# Redesigning a nanobody against a Ligilactobacillus ruminis helix-turn-helix protein

The starting design was a nanobody with all three CDR loops resting on a largely helical face of its target, a helix-turn-helix domain-containing protein from Ligilactobacillus ruminis. Nothing here was measured in a lab: all structures and binding effects are computational predictions.

Target sequence: MLNLNELKAERIRRGYSVEGLAQKMGHRKDWIYRRESGQATLGAYEFIEICQAMGCTEEETFSLFARLSHNWDKKGEDNLIHQ

Starting nanobody: EVQLVESGGGLVQAGGSLRLSCAASGSISDYLESRWYRQAPGKQRELVASIGLLFSPKYVDSVKGRFTISRDNAENTLYLQMNSLKPEDTAVYYCWDLLWNARFPRYWGQGTQVTVSS

Folding the sequences together gives this model.
Amino acid sequence: MLNLNELKAERIRRGYSVEGLAQKMGHRKDWIYRRESGQATLGAYEFIEICQAMGCTEEETFSLFARLSHNWDKKGEDNLIHQ
Amino acid sequence: EVQLVESGGGLVQAGGSLRLSCAASGSISDYLESRWYRQAPGKQRELVASIGLLFSPKYVDSVKGRFTISRDNAENTLYLQMNSLKPEDTAVYYCWDLLWNARFPRYWGQGTQVTVSS
């Protein structure tokens, strides 16, 4: 499962409140909180849009995804090798 | 589990065109990024093109203006349109996907051979 605490940590690090970021994105004030807490589903599209709203570059966005997926990634060390 | 299968490779004369496809199958999660890599004999594998969800395509300089990466998200299929092919484009071409919320987020295809003759 994705570690949504890494998303919360990045938001805080960039200085956004949950309400402020949600309003910047044009959503109800609880929209970010519900997705960070797992009360609402966070999809790939919403993840990218949140990162764009926080001012992340493309590189920063995929670096953040790597942090969210860390526990899955260590079990995925076995790359499918081309033969 | 997700499986990536490339197709569309083959032998083509210099100046010709090929369209590579990479179909994803299995328990598909949403994609975040797709890439084409290539590996010529005796050389390291190199990135050719990439396309991220909601981002513009990117290309290595040697293929800009000749190759076009695209993705059909409804079909979970990645494409590489290769025009004005040169002998130096000869390589095994691999697709690569980064998937959202997948147990194993990174997947490679097995590769398809492209050979460009003089």

Numbering runs sequentially along each chain, without an antibody numbering scheme. CDR1 and CDR2 lay against the target's Ala44, Tyr45, Ile48 and Phe62, with charged side chains near its Glu58. CDR3 covered the target's Leu2, Phe47 and Phe65 and reached toward its C-terminal tail. Each mutant was built from the running best and compared with it.

## Phe55Gly and Lys58Tyr

Predicted affinity was far lower with Phe55Gly and Lys58Tyr, both in CDR2. The binder's Phe55 had packed against target Ile48, Glu58 and Phe62, while its Lys58 had formed a salt bridge with target Glu58. Neither replacement kept a steady contact, and the pose shifted. Losing the ring, the charge or both could explain the drop.

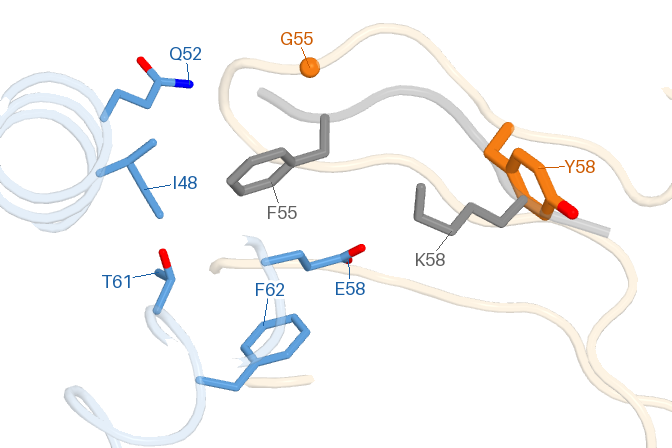
Phe55Gly and Lys58Tyr near target Ile48, Glu58 and Phe62, with old side chains gray, new ones orange and target residues blue. The close-ups each come from a single predicted structure, whose polar contacts are dashed; the text follows the consensus of the predictions, so the two can differ.

## Asn101Pro

The CDR3 mutant Asn101Pro scored below the starting design. Proline touched target Leu2 just as asparagine had, but the pose moved: binder Pro105 left target Phe65, and binder Phe104 picked up target Leu80. Proline restricts the backbone, so it may have bent the loop into a less suitable shape.

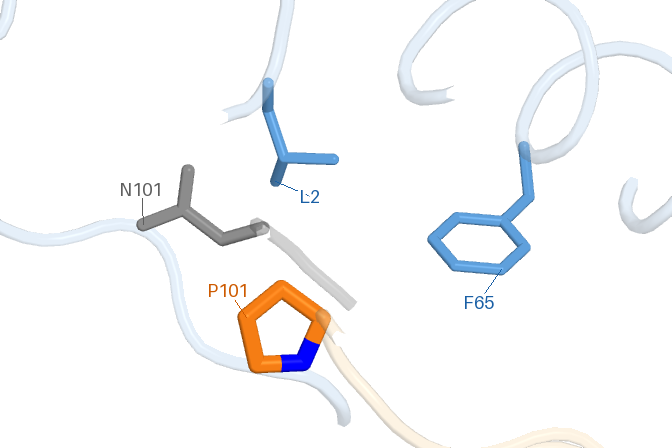
Asn101Pro with target Leu2 and Phe65.

## Gly52Pro and Phe55Thr

Together, Gly52Pro and Phe55Thr were predicted to destabilize the complex severely. Binder position 52 was only marginally in contact before and after. At 55, the short, polar threonine merely grazed target Glu58, giving up the ring's hydrophobic packing, and the nanobody shifted. Phe55 again looked important, although stiffening CDR2 with proline may also have hurt.

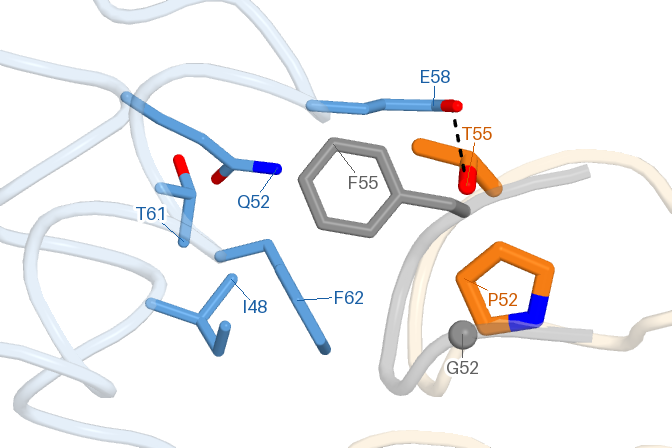
Gly52Pro and Phe55Thr with target Ile48, Glu58 and Phe62.

## Leu32Phe and Leu98Gly

The mutant carrying Leu32Phe and Leu98Gly ranked far lower. In CDR1, Leu32 had nestled against target Ala44, Ile48 and Phe65; in CDR3, Leu98 had covered target Phe62 and Phe65. The mutant could not be placed with confidence. Crowding one hydrophobic site and emptying its neighbor are both plausible causes.

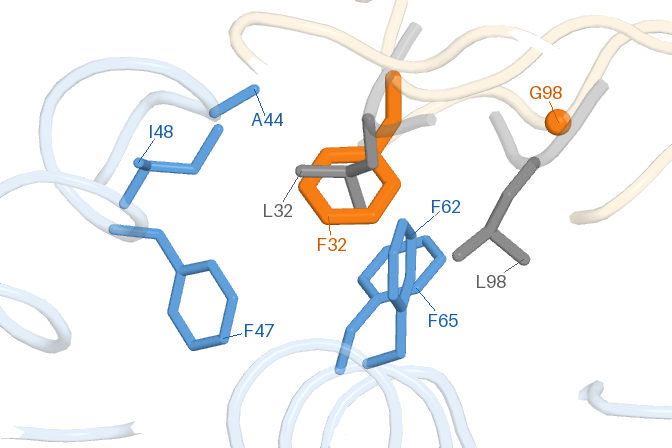
Leu32Phe and Leu98Gly with target Ala44, Ile48, Phe62 and Phe65.

## Tyr31Trp

Predicted affinity was higher with Tyr31Trp, which became the running best. Both rings only brushed target Ala44, and the gains came elsewhere: binder Leu32 reached target Phe62, and binder Ala102 settled against target Met1 and Leu2. The larger ring perhaps acted indirectly, by adjusting how the loops sat.

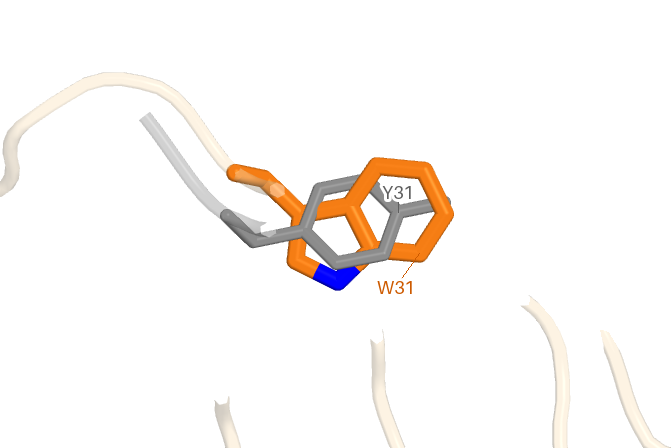
Tyr31Trp, with no target residue close enough to be drawn.

## Leu99Gly and Ala102Gly

Leu99Gly with Ala102Gly scored far below the running best. Binder Leu99 had hardly met target Phe65, whereas Ala102 had packed on target Met1 and Leu2. No reliable binding mode emerged for the mutant. Besides removing side chains, the glycines may have left CDR3 too flexible to hold its shape.

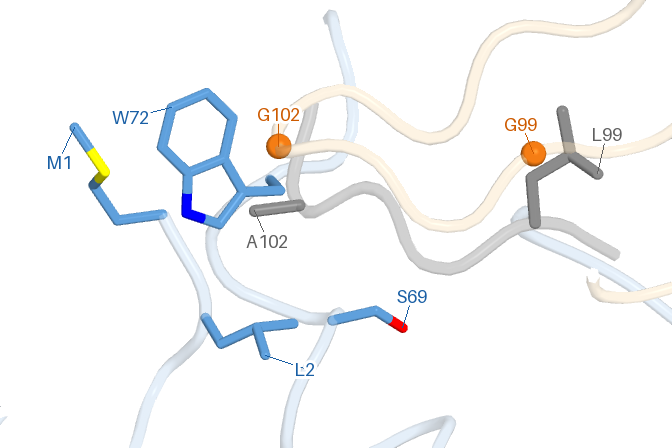
Leu99Gly and Ala102Gly with target Met1, Leu2, Ser69 and Trp72.

## Ala102Pro

Ala102Pro ranked lower than the running best. Proline kept alanine's packing against target Met1 and Leu2, so the contacts did not explain the loss.

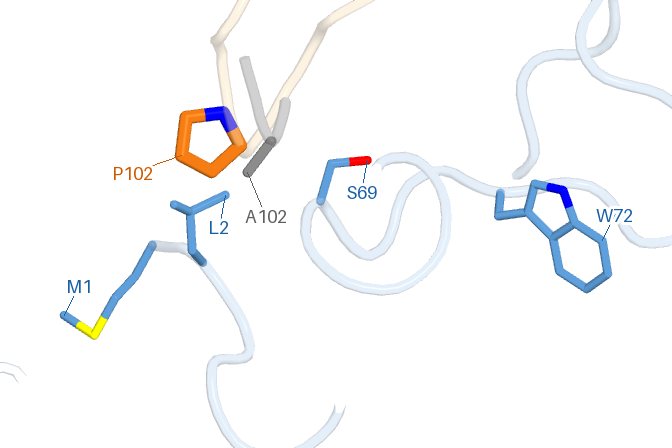
Ala102Pro with target Met1, Leu2, Ser69 and Trp72.

## Glu33Gly and Trp100Phe

The pair Glu33Gly and Trp100Phe was predicted to stabilize the complex, and both changes were carried forward. In CDR1, Glu33 had packed on target Phe62 but held a negative charge close to target Glu58. Glycine removed that charge and most of the contact. In CDR3, Phe100 filled the same site as tryptophan, among target Leu2, Leu42, Gly43, Ala44, Phe47 and Phe65, without the hydrogen bond to the Leu42 backbone.

The surroundings rearranged too. Binder Ser50 and the Gly52 backbone now hydrogen-bonded to target Glu58, while the salt bridge from binder Lys58 disappeared. Binder Arg35 moved onto target Phe62 as Leu32 and Phe55 left it. Relief of charge repulsion is an appealing explanation, but neither change was tested alone.

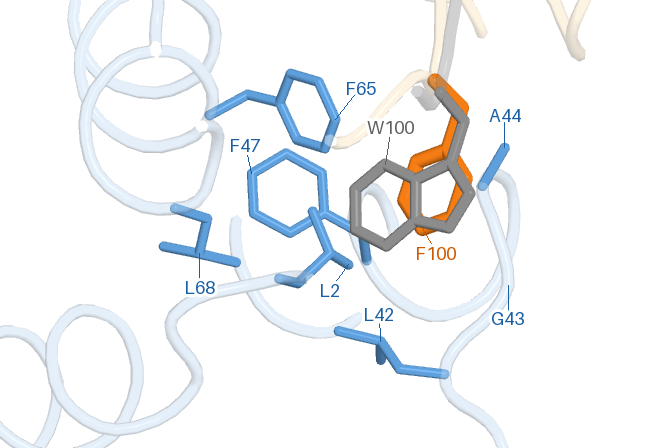
Trp100Phe with target Leu2, Leu42, Ala44, Phe47 and Phe65.

## Leu32Met and Leu53Phe

Combining Leu32Met with Leu53Phe made predicted affinity much lower. Binder Leu32 had rested on target Ala44, Ile48 and Phe65, and Leu53 in CDR2 on target Tyr45 and Ile48. The mutant's placement was uncertain. Both replacements were still hydrophobic, suggesting that shape matters around this helix as well as greasiness.

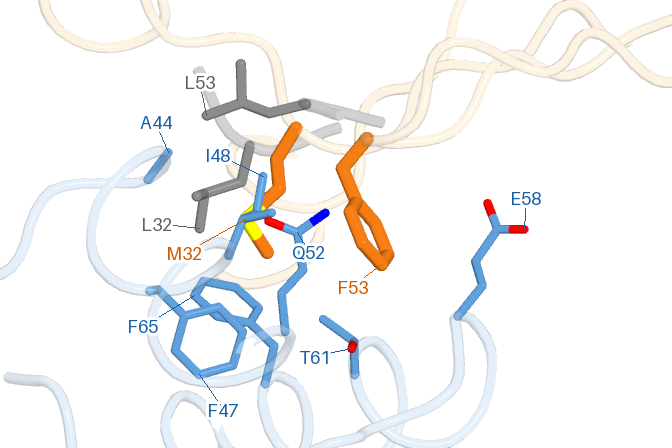
Leu32Met and Leu53Phe with target Ala44, Phe47, Ile48 and Phe65.

## Leu99Tyr and Arg103Asp

With Leu99Tyr and Arg103Asp, the design scored above the running best and replaced it. Tyr99, like leucine, only skimmed target Phe65. Binder Arg103 had shared a backbone-to-backbone hydrogen bond with target Trp72, whereas aspartate sat loosely by target His70 and Asn71.

Nearby, binder Trp96 and Leu98 gained packing on target Trp72, and binder Phe104 took over from Pro105 against target Asn71. The benefit may have come from a resettled CDR3 burying more of the target's tryptophan, though which change drove this was unclear.

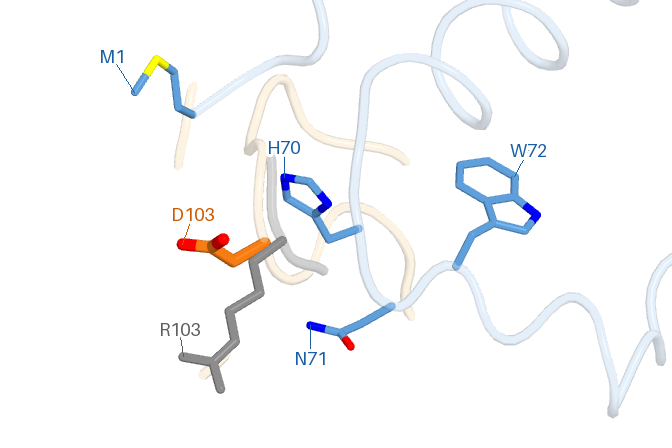
Arg103Asp with target Met1, His70, Asn71 and Trp72.

## Tyr99His and Pro105Asn

Tyr99His plus Pro105Asn ranked much lower. Binder position 99 remained peripheral. Pro105 had packed against target Phe65, Ser69 and Trp72; asparagine kept Phe65 and hydrogen-bonded to Ser69, but let go of Trp72. The recently gained contacts from binder Trp96, Leu98 and Phe104 vanished as well. The new polar bond apparently could not make up for that lost packing.

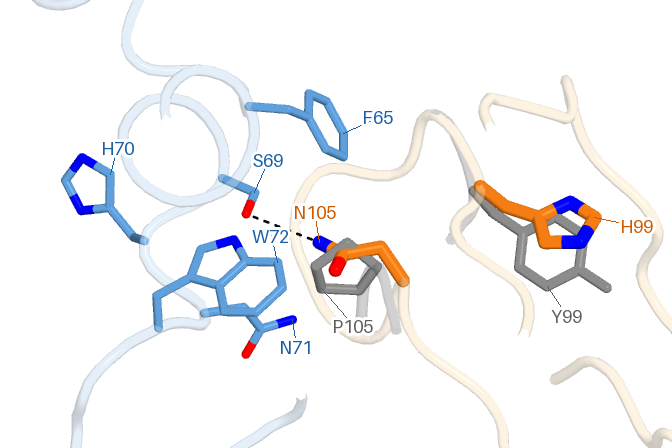
Tyr99His and Pro105Asn with target Phe65, Ser69, Asn71 and Trp72.

## Gly33Leu and Phe55Arg

Gly33Leu and Phe55Arg were predicted to destabilize the complex greatly. Leucine at 33 made only glancing contact with target Glu58 and Phe62. Binder Phe55 had by now been lying across target Ile48, Gln52, Thr57, Glu58 and Thr61, and arginine traded all that for a hydrogen bond to Thr61.

Binder Ala102 gained a backbone hydrogen bond to target Ser69, but binder Arg35, Gly52 and Trp96 lost their holds on target Phe62, Glu58 and Trp72, respectively. Losing the ring and crowding position 33 could each have contributed.

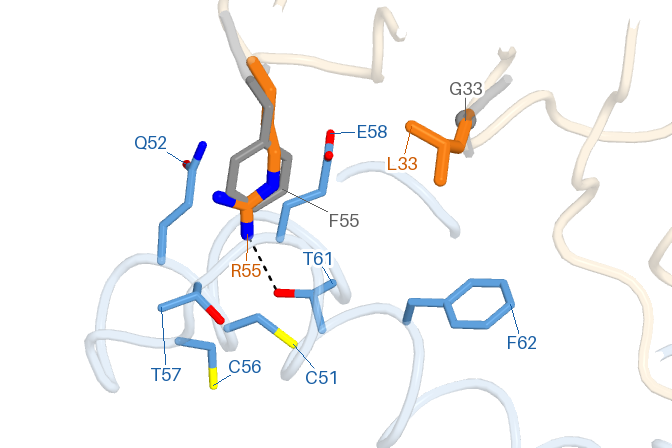
Gly33Leu and Phe55Arg with target Gln52, Thr57, Glu58, Thr61 and Phe62.

## Ser50Leu

On its own, Ser50Leu in CDR2 scored far below the running best. The serine hydroxyl had hydrogen-bonded to target Glu58, and with leucine no convincing pose was found. A bulky, nonpolar side chain probably both crowded the carboxylate and deprived it of a partner.

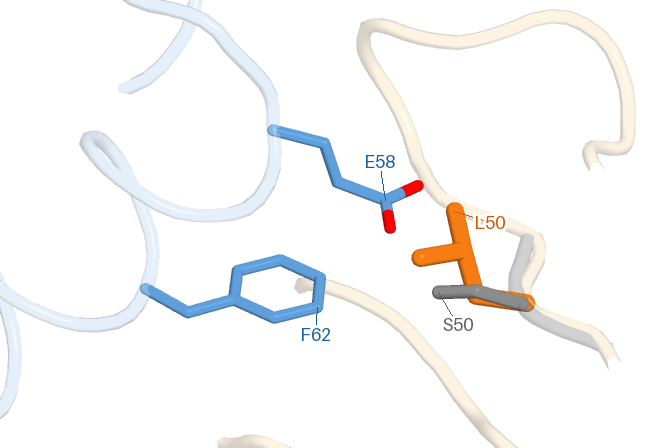
Ser50Leu laid onto the earlier design's pose, with target Glu58 and Phe62.

## Gly33Ser and Phe100Trp

Predicted affinity was far lower for Gly33Ser with Phe100Trp. Serine packed on target Phe62, and tryptophan restored the hydrogen bond to the target's Leu42 backbone within the same site. However, binder Asp30 came off target Ala44, Arg35 came off target Phe62, and Ser50 lost its bond to target Glu58. Since serine is uncharged, repulsion may not have been the whole story earlier: extra bulk at 33, at 100 or at both might disturb the fit.

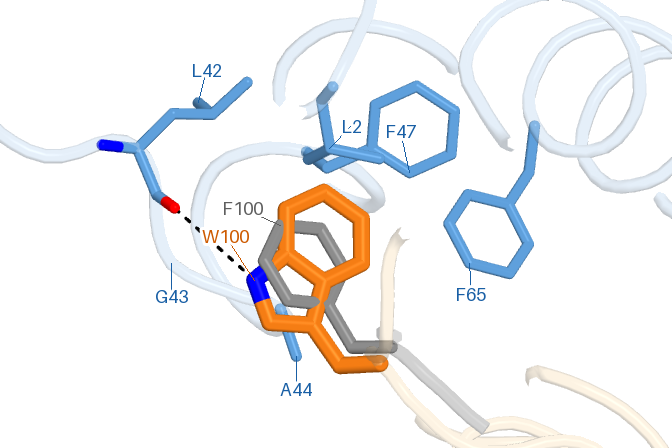
Phe100Trp with target Leu2, Leu42, Ala44, Phe47 and Phe65.

## Arg35Tyr

The single change Arg35Tyr ranked far lower. Arginine had lain against target Phe62, which tyrosine scarcely reached. The pose shifted, bringing binder Phe55 onto that ring but breaking CDR2's hydrogen bonds, from Ser50 and Gly52 to target Glu58 and from Leu54 to target Gln52. Arginine's flexible, positively charged side chain likely suits an aromatic ring beside an acidic residue better than rigid tyrosine does.

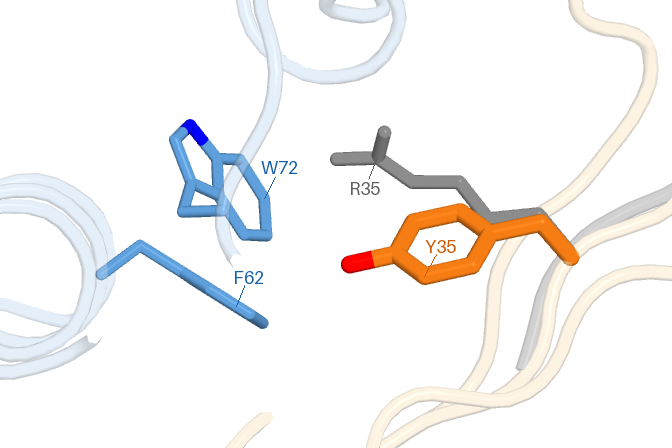
Arg35Tyr with target Phe62 and Trp72, showing the old binder laid onto the new pose.

## Ile51Arg and Phe104Ser

Ile51Arg with Phe104Ser ranked about level with the running best and was not kept. Binder position 51 stayed at the fringe of target Glu58 and Phe62, while serine at 104 gave up phenylalanine's packing on target Asn71. Either both positions were tolerant or their effects cancelled.

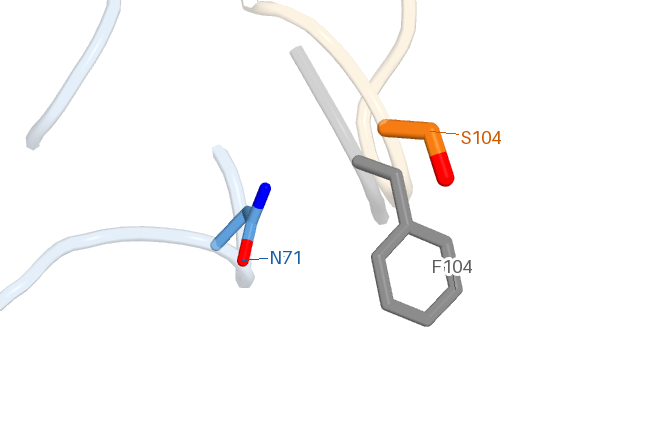
Phe104Ser with target Asn71.

## What this target wants from a binder

The best design carried Tyr31Trp, Glu33Gly, Leu99Tyr, Trp100Phe and Arg103Asp. It ranked far higher than the start, and its interface was predicted with confidence.

Final nanobody: EVQLVESGGGLVQAGGSLRLSCAASGSISDWLGSRWYRQAPGKQRELVASIGLLFSPKYVDSVKGRFTISRDNAENTLYLQMNSLKPEDTAVYYCWDLYFNADFPRYWGQGTQVTVSS

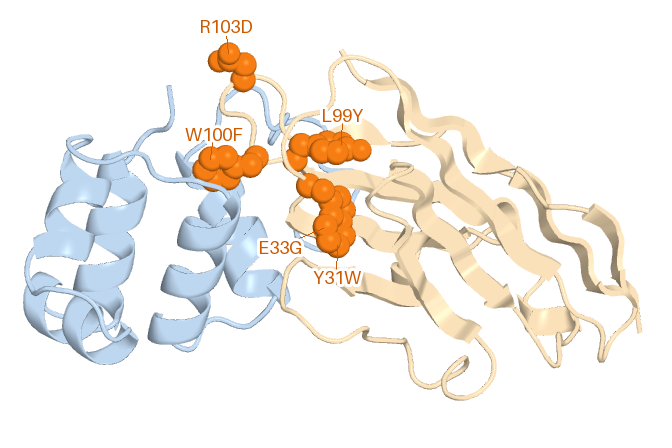
The final complex, with the target pale blue, the binder pale orange and side chains that differ from the start as orange spheres.

The predictions favored closely fitted hydrophobic cover for the target's helices: binder Leu32, Leu53 and Leu54 around target Ile48, an aromatic ring at binder 55, and Phe100 in the site lined by target Leu2, Phe47 and Phe65. Binder Trp96, Leu98 and Pro105 extended that cover to target Trp72. Around target Glu58 and Phe62, they favored a small hydrogen-bond donor at binder 50, arginine at 35 and glycine at 33. Tryptophan at 31 helped from outside the main contact surface.

The predictions argued against proline at binder 101 or 102, bulk at 50 and tyrosine at 35. With less certainty, because those changes came in pairs, they also disfavored new glycines in CDR3, reshaping the leucines at 32 and 53, an acid facing target Glu58, and trading broad packing for an isolated hydrogen bond.